Mutation notebook: a two-helix minibinder on an ABM domain

The surface under study runs along one target helix and onto the strand beside it. The helix offers the aromatic rings of Phe63, Phe67 and Phe72, with Lys60, Lys68, Lys73 and His76 around them. The strand, from Ile87 to Lys93, adds exposed backbone, Asp90 and a further lysine, and a loop near Val86 closes one end. The target is an ABM domain-containing protein from Bacillaceae. The binder, a 71-residue minibinder, covers this surface with two helices: helix 1 lies over both the rings and the strand, and helix 2 follows the lysine-rich side. All structures and binding outcomes here are calculated, not measured, and only experiments could confirm them.

Target sequence: MYIVTNTIRVKTGFGDELIARFKETKAIQEFEGFVRLELWRTEGVTEFEELKVCTTWDKKESFEAWFKSESFKKAHSGKKGKSGNVIGSDIHKYEVVVEHAAAVPVE

Starting design, the first running best: SEEERDRAFTRFMQFFFHLEMEGLEDLVEIAQEAYDEFIRAWNAGESAEVLRRILRRHRRRAAEAARRRAQ

This is the structural model for those sequences.
């Protein structure tokens, strides 16, 4: 499995606005190879708020195909929102090399 | 190399998402133009050097736009 994170830093007080944008169903959920999206809030940060968008894919090629797709382009085209509350963001890419899951319940 | 192309792709993603998350109209326009050019070059199989040149040009455009806002 392949994981891509976007760590987003925003001015204090604007984290909930960003979180709200991720509560809506997104076209990414229908894309081939998509496994899950999680939005994480980093604890212990005091000078700003930090949120991490974690996307999980079956393989790296699935993520890359999504980033290059018309679905992605449409979702990120024509932005007219006012911002200035985003301090920065960072992208990181991970290959899952070991995984353990919860035991399957017996009937 | 393929590794150099992959690093250029990652750096482009970094640049694109940064501008899109800021959401300022002129930066978003730069990001969209950069996306179209970069992805076209990527799909055409252009070298890492060409890809880095595209990114460098649009990074300068974004920096220039940011300086104008500060004035």
């Amino acid at each position: 499995m392949y994981i891509v994170t976007n760590t987003i830093r925003v001015k204090t007080g604007f984290g909930d606005e960003l979180i709200a944008r991720f509560k809506e169903t997104k076209a990414i959920q229908e894309f081939e190879g998509f496994v899950r999206l999680e939005l994480w809030r980093t604890e212990g940060v005091t000078e700003f708020e930090e949120l991490k968008v974690c996307t999980t894919w079956d393989k790296k090629e699935s993520f890359e195909a999504w980033f290059k797709s018309e679905s992605f382009k449409k979702a990120h085209s024509g932005k007219k929102g006012k911002s200035g509350n985003v301090i920065g963001s960072d992208i990181h890419k991970y290959e899952v090399v070991v995984e353990h899951a919860a035991a399957v319940p017996v009937e | 190399s393929e590794e150099e192309r992959d690093r250029a792709f990652t750096r482009f993603m970094q640049f694109f998402f940064h501008l899109e998350m800021e959401g300022l109209e002129d930066l978003v326009e730069i990001a969209q133009e950069a996306y179209d050019e970069f992805i076209r070059a990527w799909n055409a199989g252009e070298s890492a050097e060409v890809l880095r040149r595209i990114l460098r040009r649009h990074r300068r455009r974004a920096a220039e736009a940011a300086r104008r806002r500060a004035q």

1. The first mutation is Phe12 to Ala in helix 1. Phe12 rests against the target's Phe67. The verdict on Phe12 to Ala is reduced binding, by prediction, and the starting design stays the running best. Ala12 has no steady contact with the target. The likely reason is lost apolar surface: a methyl group offers Phe67 far less than a ring does.

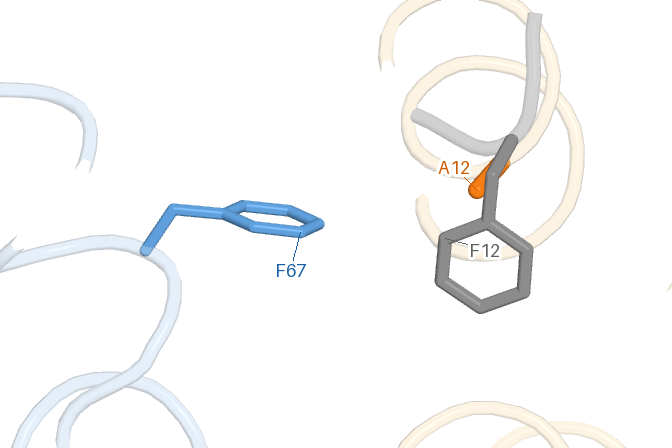
Phe12 to Ala beside the target's Phe67, with the old side chain gray, the new one orange and the target blue. Here and below, any dashes link polar atoms that lie close in one sampled model; only those that persist from model to model count as bonds in the text.

2. This mutant pairs Asp6 to Glu in helix 1 with Gln32 to Phe in helix 2. Asp6 forms salt bridges with the target's Lys60 and Lys93, though Glu64 sits close with like charge. Gln32 hydrogen-bonds to the backbone of His76 and touches Ser77. Against the target, the pair makes for a binder predicted to be about unchanged, and it is not carried forward. Glu6 keeps both salt bridges; Phe32 trades its hydrogen bond for contact with Lys73, His76 and Ser77. Gains and losses probably cancel.

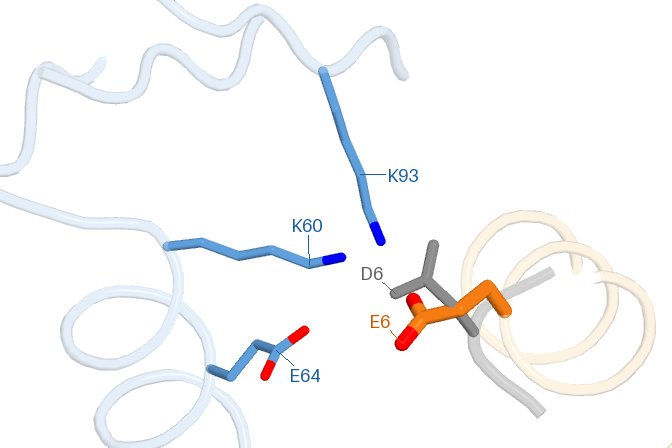
Asp6 to Glu near the target's Lys60, Glu64 and Lys93.

3. Two helix 2 mutations come together: Tyr35 to His and Ile39 to Glu. Tyr35 hydrogen-bonds to the backbone of the target's Phe67 and Lys68 and lies against Phe67, Phe72 and Lys73. Ile39 sits against Phe67 and Lys68. The effect of the pair on binding, judged against the running best, is a predicted reduction, so the starting design stands. His35 loses Phe72 and one hydrogen bond, while Glu39 leaves Phe67 but gains a salt bridge with Lys73. The new charge apparently does not repay the lost apolar contact, though the two mutations cannot be separated.

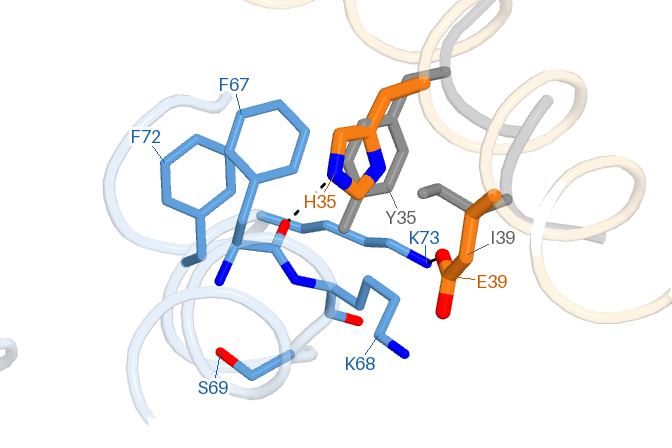
Tyr35 to His and Ile39 to Glu near the target's Phe67, Lys68, Phe72 and Lys73.

4. Phe12 changes again, now to Lys, together with Asp36 to Trp in helix 2. Phe12 touches the target's Phe67, and Asp36 forms a salt bridge with Lys73. Variant Phe12 to Lys plus Asp36 to Trp -> large predicted affinity loss. The starting design is kept. The model gives no reliable placement for this mutant, so its contacts cannot be read. Losing a ring at Phe67 and an acid at Lys73 may both contribute.

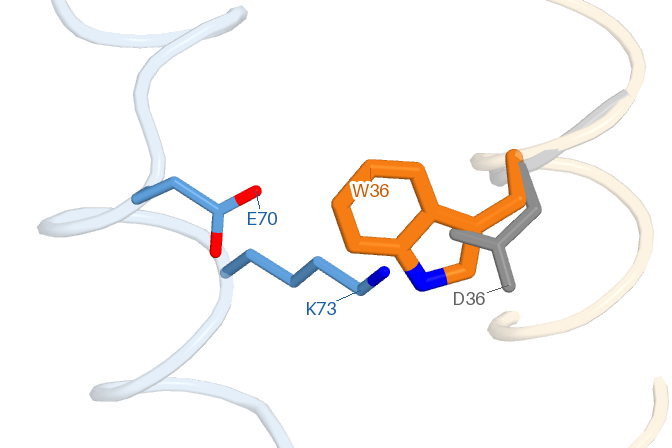
Asp36 to Trp near the target's Glu70 and Lys73, with the variant laid onto the earlier design's pose.

5. The mutation is Glu22 to Asp, near the end of helix 1. Glu22 makes only slight contact with the target's Ser83 and Val86. Annotation: Glu22 to Asp, probably a neutral change by prediction; the running best is still the starting design. Asp22 grazes the same two residues and Gly84. The charge is the same and the contact remains marginal, which may be why little changes.

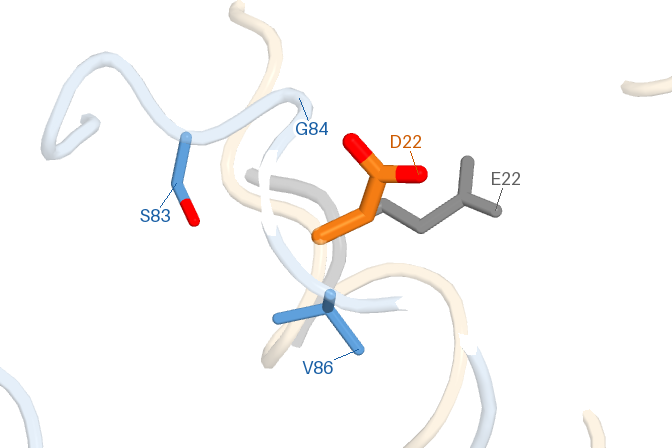
Glu22 to Asp near the target's Ser83, Gly84 and Val86.

6. Phe16 to Val alters the middle of helix 1, where Phe16 lies against the target's Phe67, Phe72 and His76. The verdict on Phe16 to Val is reduced binding, as modelled, and the mutation is dropped. Val16 holds no steady contact with the target. The smaller, non-aromatic side chain probably cannot fill the space among three rings.

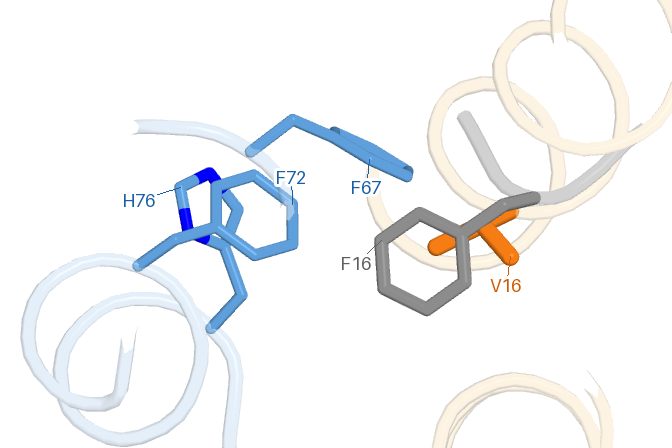
Phe16 to Val near the target's Phe67, Phe72 and His76.

7. This mutant combines Met13 to Gln in helix 1 with Asn43 to Asp in helix 2. Met13 touches the target's Phe63, Phe67 and Lys93; Asn43 only grazes Lys68. Against the target, the pair makes for a better binder, according to the prediction, and becomes the running best. Gln13 still covers Phe63 and Phe67 and adds a hydrogen bond to Lys93, while Asp43 forms a salt bridge with Lys68. New polar partners for two lysines plausibly help, but the share of each mutation is unknown. Asp6 gives up its salt bridge with Lys93.

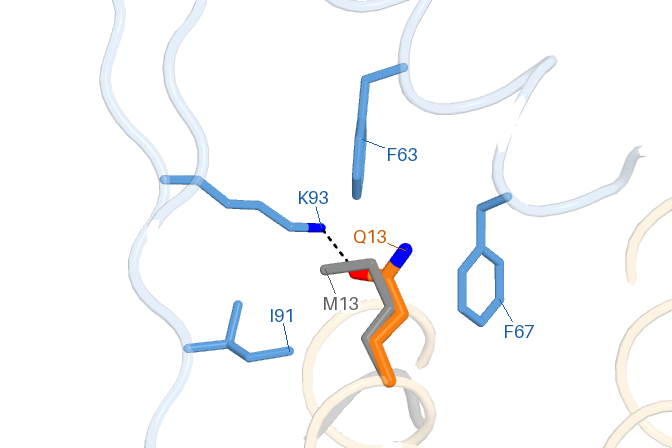
Met13 to Gln near the target's Phe63, Phe67, Ile91 and Lys93.

8. On this new background comes Phe17 to Tyr in helix 1. Phe17 sits against the target's Phe67, Phe72 and Ile91. The effect of Phe17 to Tyr on binding, judged against the running best, is a reduction in the prediction, and Phe17 is retained. Tyr17 touches the same three residues, but Phe16 loses contact with Phe67. Perhaps the added hydroxyl is poorly suited to such apolar surroundings; the contacts alone do not settle it.

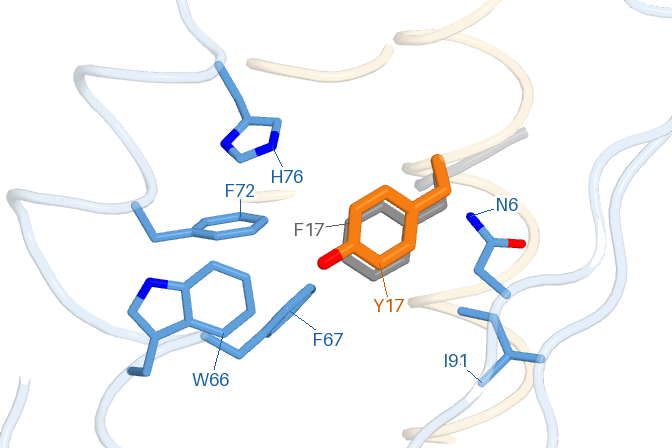
Phe17 to Tyr near the target's Phe67, Phe72 and Ile91.

9. The mutation is Gln13 to Asp. Gln13, recently adopted, touches the target's Phe63 and Phe67 and hydrogen-bonds to Lys93. Variant Gln13 to Asp -> predicted affinity loss. Gln13 stays in the running best. Asp13 gains a salt bridge with Lys93 but no longer reaches Phe63. A full negative charge probably suits this spot, with Glu64 also nearby, less well than a neutral polar group.

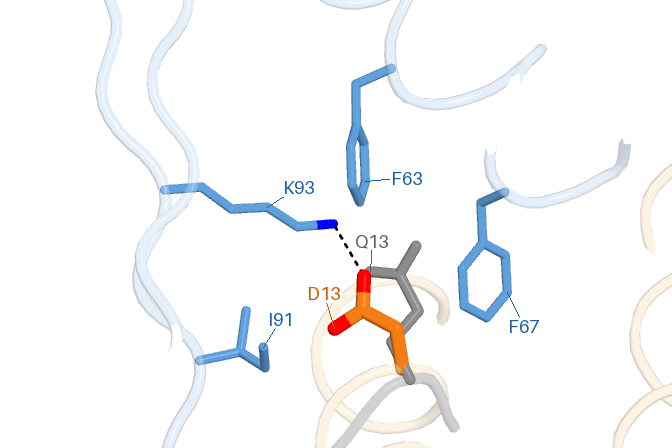
Gln13 to Asp near the target's Phe63, Phe67 and Lys93.

10. Phe16 to Trp and Glu20 to Tyr enter helix 1 together. Phe16 lies against the target's Phe67, Phe72 and His76; Glu20 touches His76. Annotation: Phe16 to Trp with Glu20 to Tyr, probably a much better binder, on prediction alone. This mutant is the new running best. Trp16 keeps all three of Phe16's partners, and Tyr20 meets His76 and Lys80. Larger aromatic surface beside the target's rings is the likely cause, though the two contributions remain unseparated.

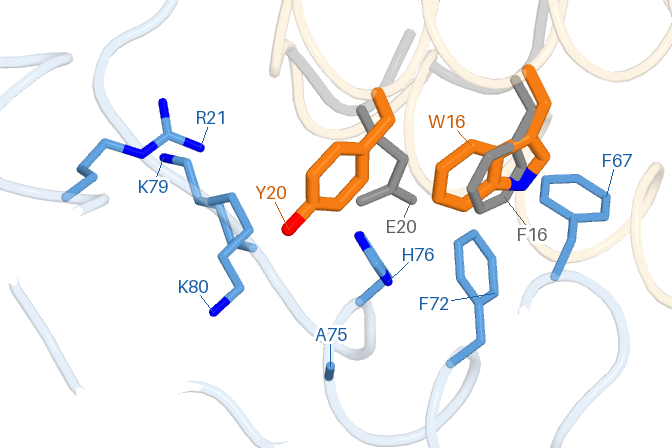
Phe16 to Trp and Glu20 to Tyr near the target's Phe67, Phe72, His76 and Lys80.

11. Here Gln14 becomes Arg in helix 1 and Asp43 becomes His in helix 2. Gln14 hydrogen-bonds to the backbone of the target's Ser89 and Ile91 and touches Asp90 and Ile91; Asp43 holds its salt bridge with Lys68. The verdict on the pair is essentially unchanged binding, again as predicted, and neither mutation is carried forward. Arg14 forms a salt bridge with Asp90 and keeps the hydrogen bond to Ile91, whereas His43 merely grazes Lys68. One ionic contact gained and another lost may balance.

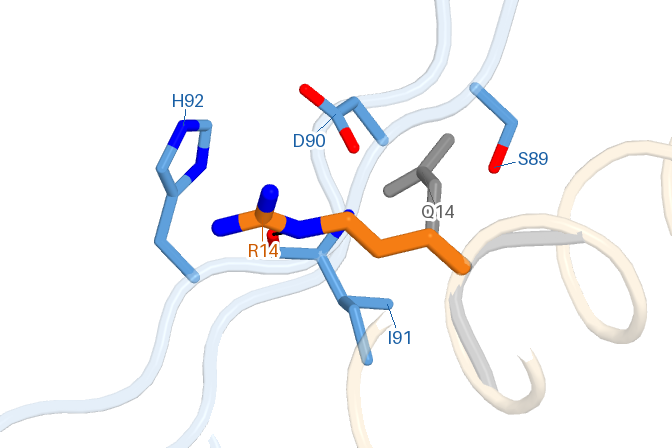
Gln14 to Arg near the target's Ser89, Asp90 and Ile91.

12. Gln32 to Phe returns, this time alone. In the running best, Gln32 has only light contact with the target's His76, Ser77 and Gly78. Against the target, Gln32 to Phe makes for a binder of much the same predicted strength, and Gln32 remains. Phe32 rests against His76. That extra ring contact seems to add little at this site.

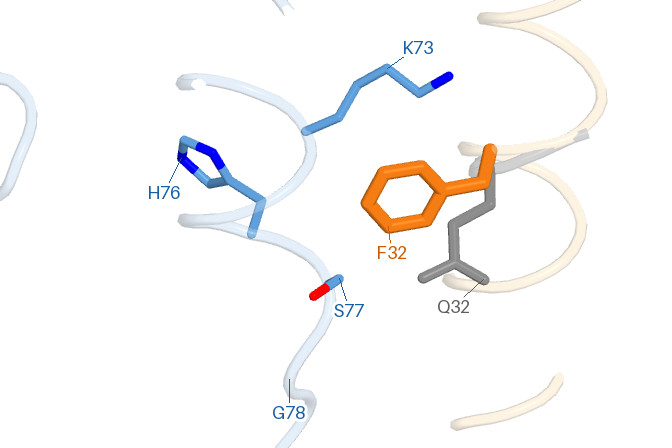
Gln32 to Phe near the target's Lys73, His76, Ser77 and Gly78.

13. Tyr35 to Asp and Asp43 to Lys change helix 2. Tyr35 hydrogen-bonds to the backbone of the target's Phe67 and Lys68 and covers Phe67, Phe72 and Lys73; Asp43 pairs with Lys68. The effect of the pair on binding, judged against the running best, is a large reduction in the model, and it is set aside. No trustworthy pose comes with this mutant. Removing an aromatic ring and placing a lysine opposite a lysine are both plausible causes.

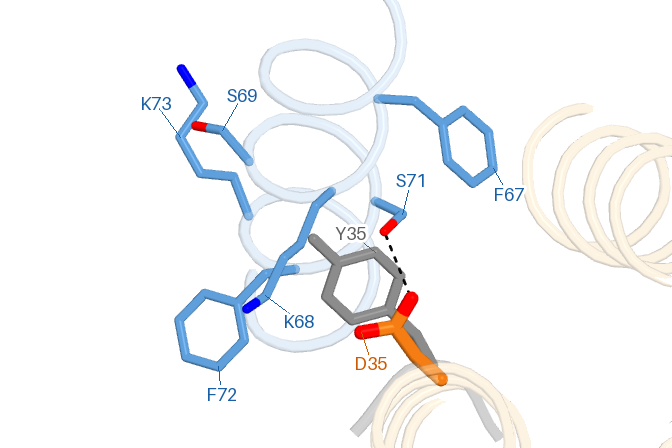
Tyr35 to Asp near the target's Phe67, Lys68, Phe72 and Lys73.

14. Glu22 is mutated again, now to Leu. Glu22 makes only passing contact with the target's Ser83, Gly84 and Val86. Variant Glu22 to Leu -> predicted affinity gain. It becomes the running best. Leu22 sits firmly against Val86, and the binder's His18 and Gln32 gain hydrogen bonds to the backbone of Ser89 and His76. An apolar side chain probably suits Val86 better than an acid.

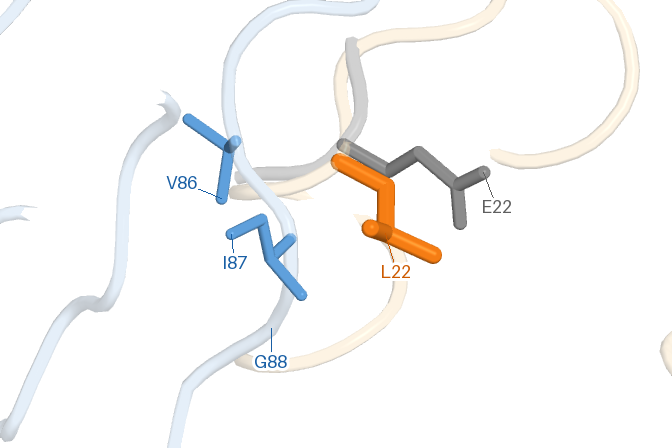
Glu22 to Leu near the target's Val86, Ile87 and Gly88.

15. Gln13 to Asn and Phe17 to Val are made together in helix 1. Gln13 hydrogen-bonds to the target's Glu64 and Lys93 and touches Phe67; Phe17 covers Phe67, Phe72 and Ile91. Annotation: Gln13 to Asn with Phe17 to Val, probably a worse binder by prediction, and not kept. Asn13 retains Lys93 and touches Phe63 but loses Glu64, while Val17 reaches only Ile91. Both side chains are shorter, which probably costs contact, though the blame cannot be divided.

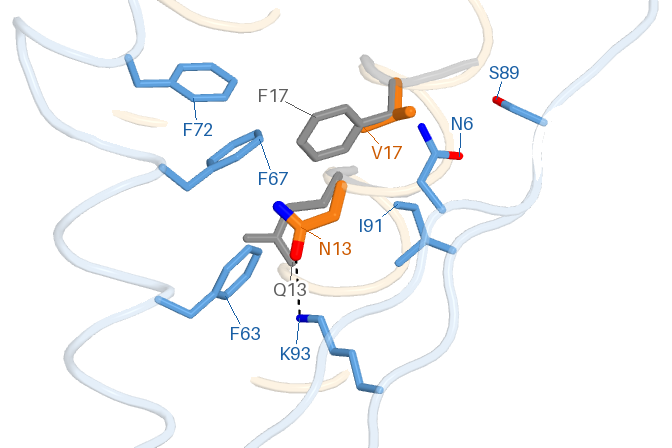
Gln13 to Asn and Phe17 to Val near the target's Phe63, Phe67, Phe72, Ile91 and Lys93.

16. This mutant carries Gln13 to Glu and Gln14 to Asp. Gln13 hydrogen-bonds to the target's Glu64 and Lys93; Gln14 hydrogen-bonds to Asp90 and to the backbone of Ser89 and Ile91. The verdict on the pair is greatly reduced binding, in the prediction, and the running best holds. Glu13 forms a salt bridge with Lys93, but Asp14 loses every hydrogen bond and only grazes Ile91. Placing acids near Glu64 and Asp90 probably brings repulsion.

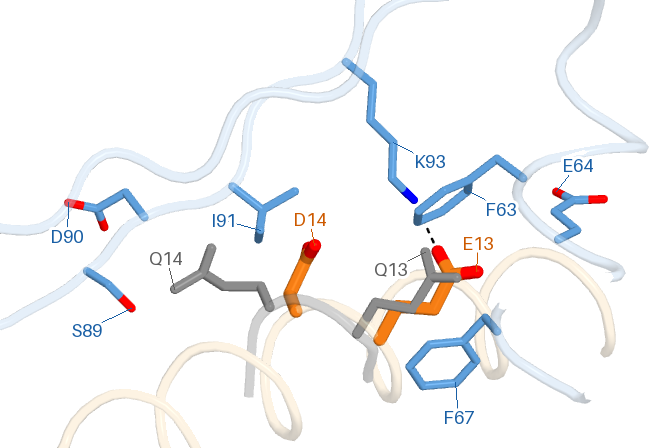
Gln13 to Glu and Gln14 to Asp near the target's Glu64, Ser89, Asp90, Ile91 and Lys93.

17. Phe17 to Leu tests this position alone. Phe17 lies against the target's Phe67, Phe72 and Ile91. Against the target, Phe17 to Leu makes for a worse binder, as computed, and Phe17 stays. Leu17 keeps Ile91 but loses both phenylalanines, and the binder's Trp16 also leaves Phe67. An aromatic side chain probably matches this ring-rich surface better than an aliphatic one.

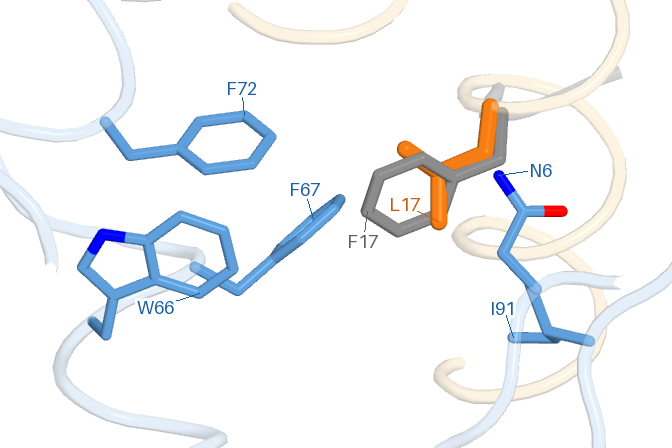
Phe17 to Leu near the target's Phe67, Phe72 and Ile91.

The overall best is therefore the mutant from paragraph 14, which carries Gln13, Trp16, Tyr20, Leu22 and Asp43. It is predicted to bind far better than the starting design.

Final design: SEEERDRAFTRFQQFWFHLYMLGLEDLVEIAQEAYDEFIRAWDAGESAEVLRRILRRHRRRAAEAARRRAQ

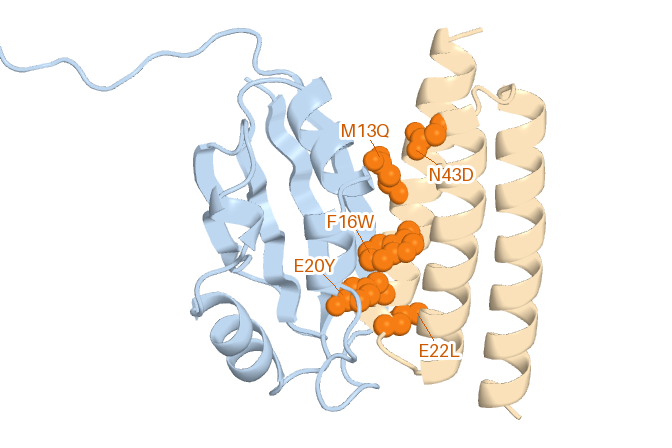
The whole final complex, with the target pale blue, the binder pale orange and the side chains that differ from the start shown as orange spheres.

What this target wants, as far as the predictions go, is an aromatic core on helix 1 set against Phe67, Phe72 and His76. Position 12 favors Phe over Ala. Position 16 needs a large ring: Val is predicted to weaken binding, and Trp appears in the strongest single step, shared with Tyr20. Position 17 favors plain Phe, since Tyr and Leu each do worse alone.

Around that core, polarity has to match. Position 13 favors neutral Gln, near both Glu64 and Lys93; Asp is worse there despite its salt bridge. Position 14 appears to tolerate Gln or Arg beside Asp90, while Asp is suspect, having been tried only alongside Glu13. Position 22 favors apolar Leu against Val86. On helix 2, Tyr35 and Ile39 look worth keeping, and acids at 36 and 43 suit the target's lysines, but those positions were changed only in pairs, so the evidence is weaker. Position 32 seems indifferent to Gln or Phe.

The predictions advise against shrinking the central rings, adding acids near Glu64 and Asp90, and assuming that a new salt bridge will repay lost fit.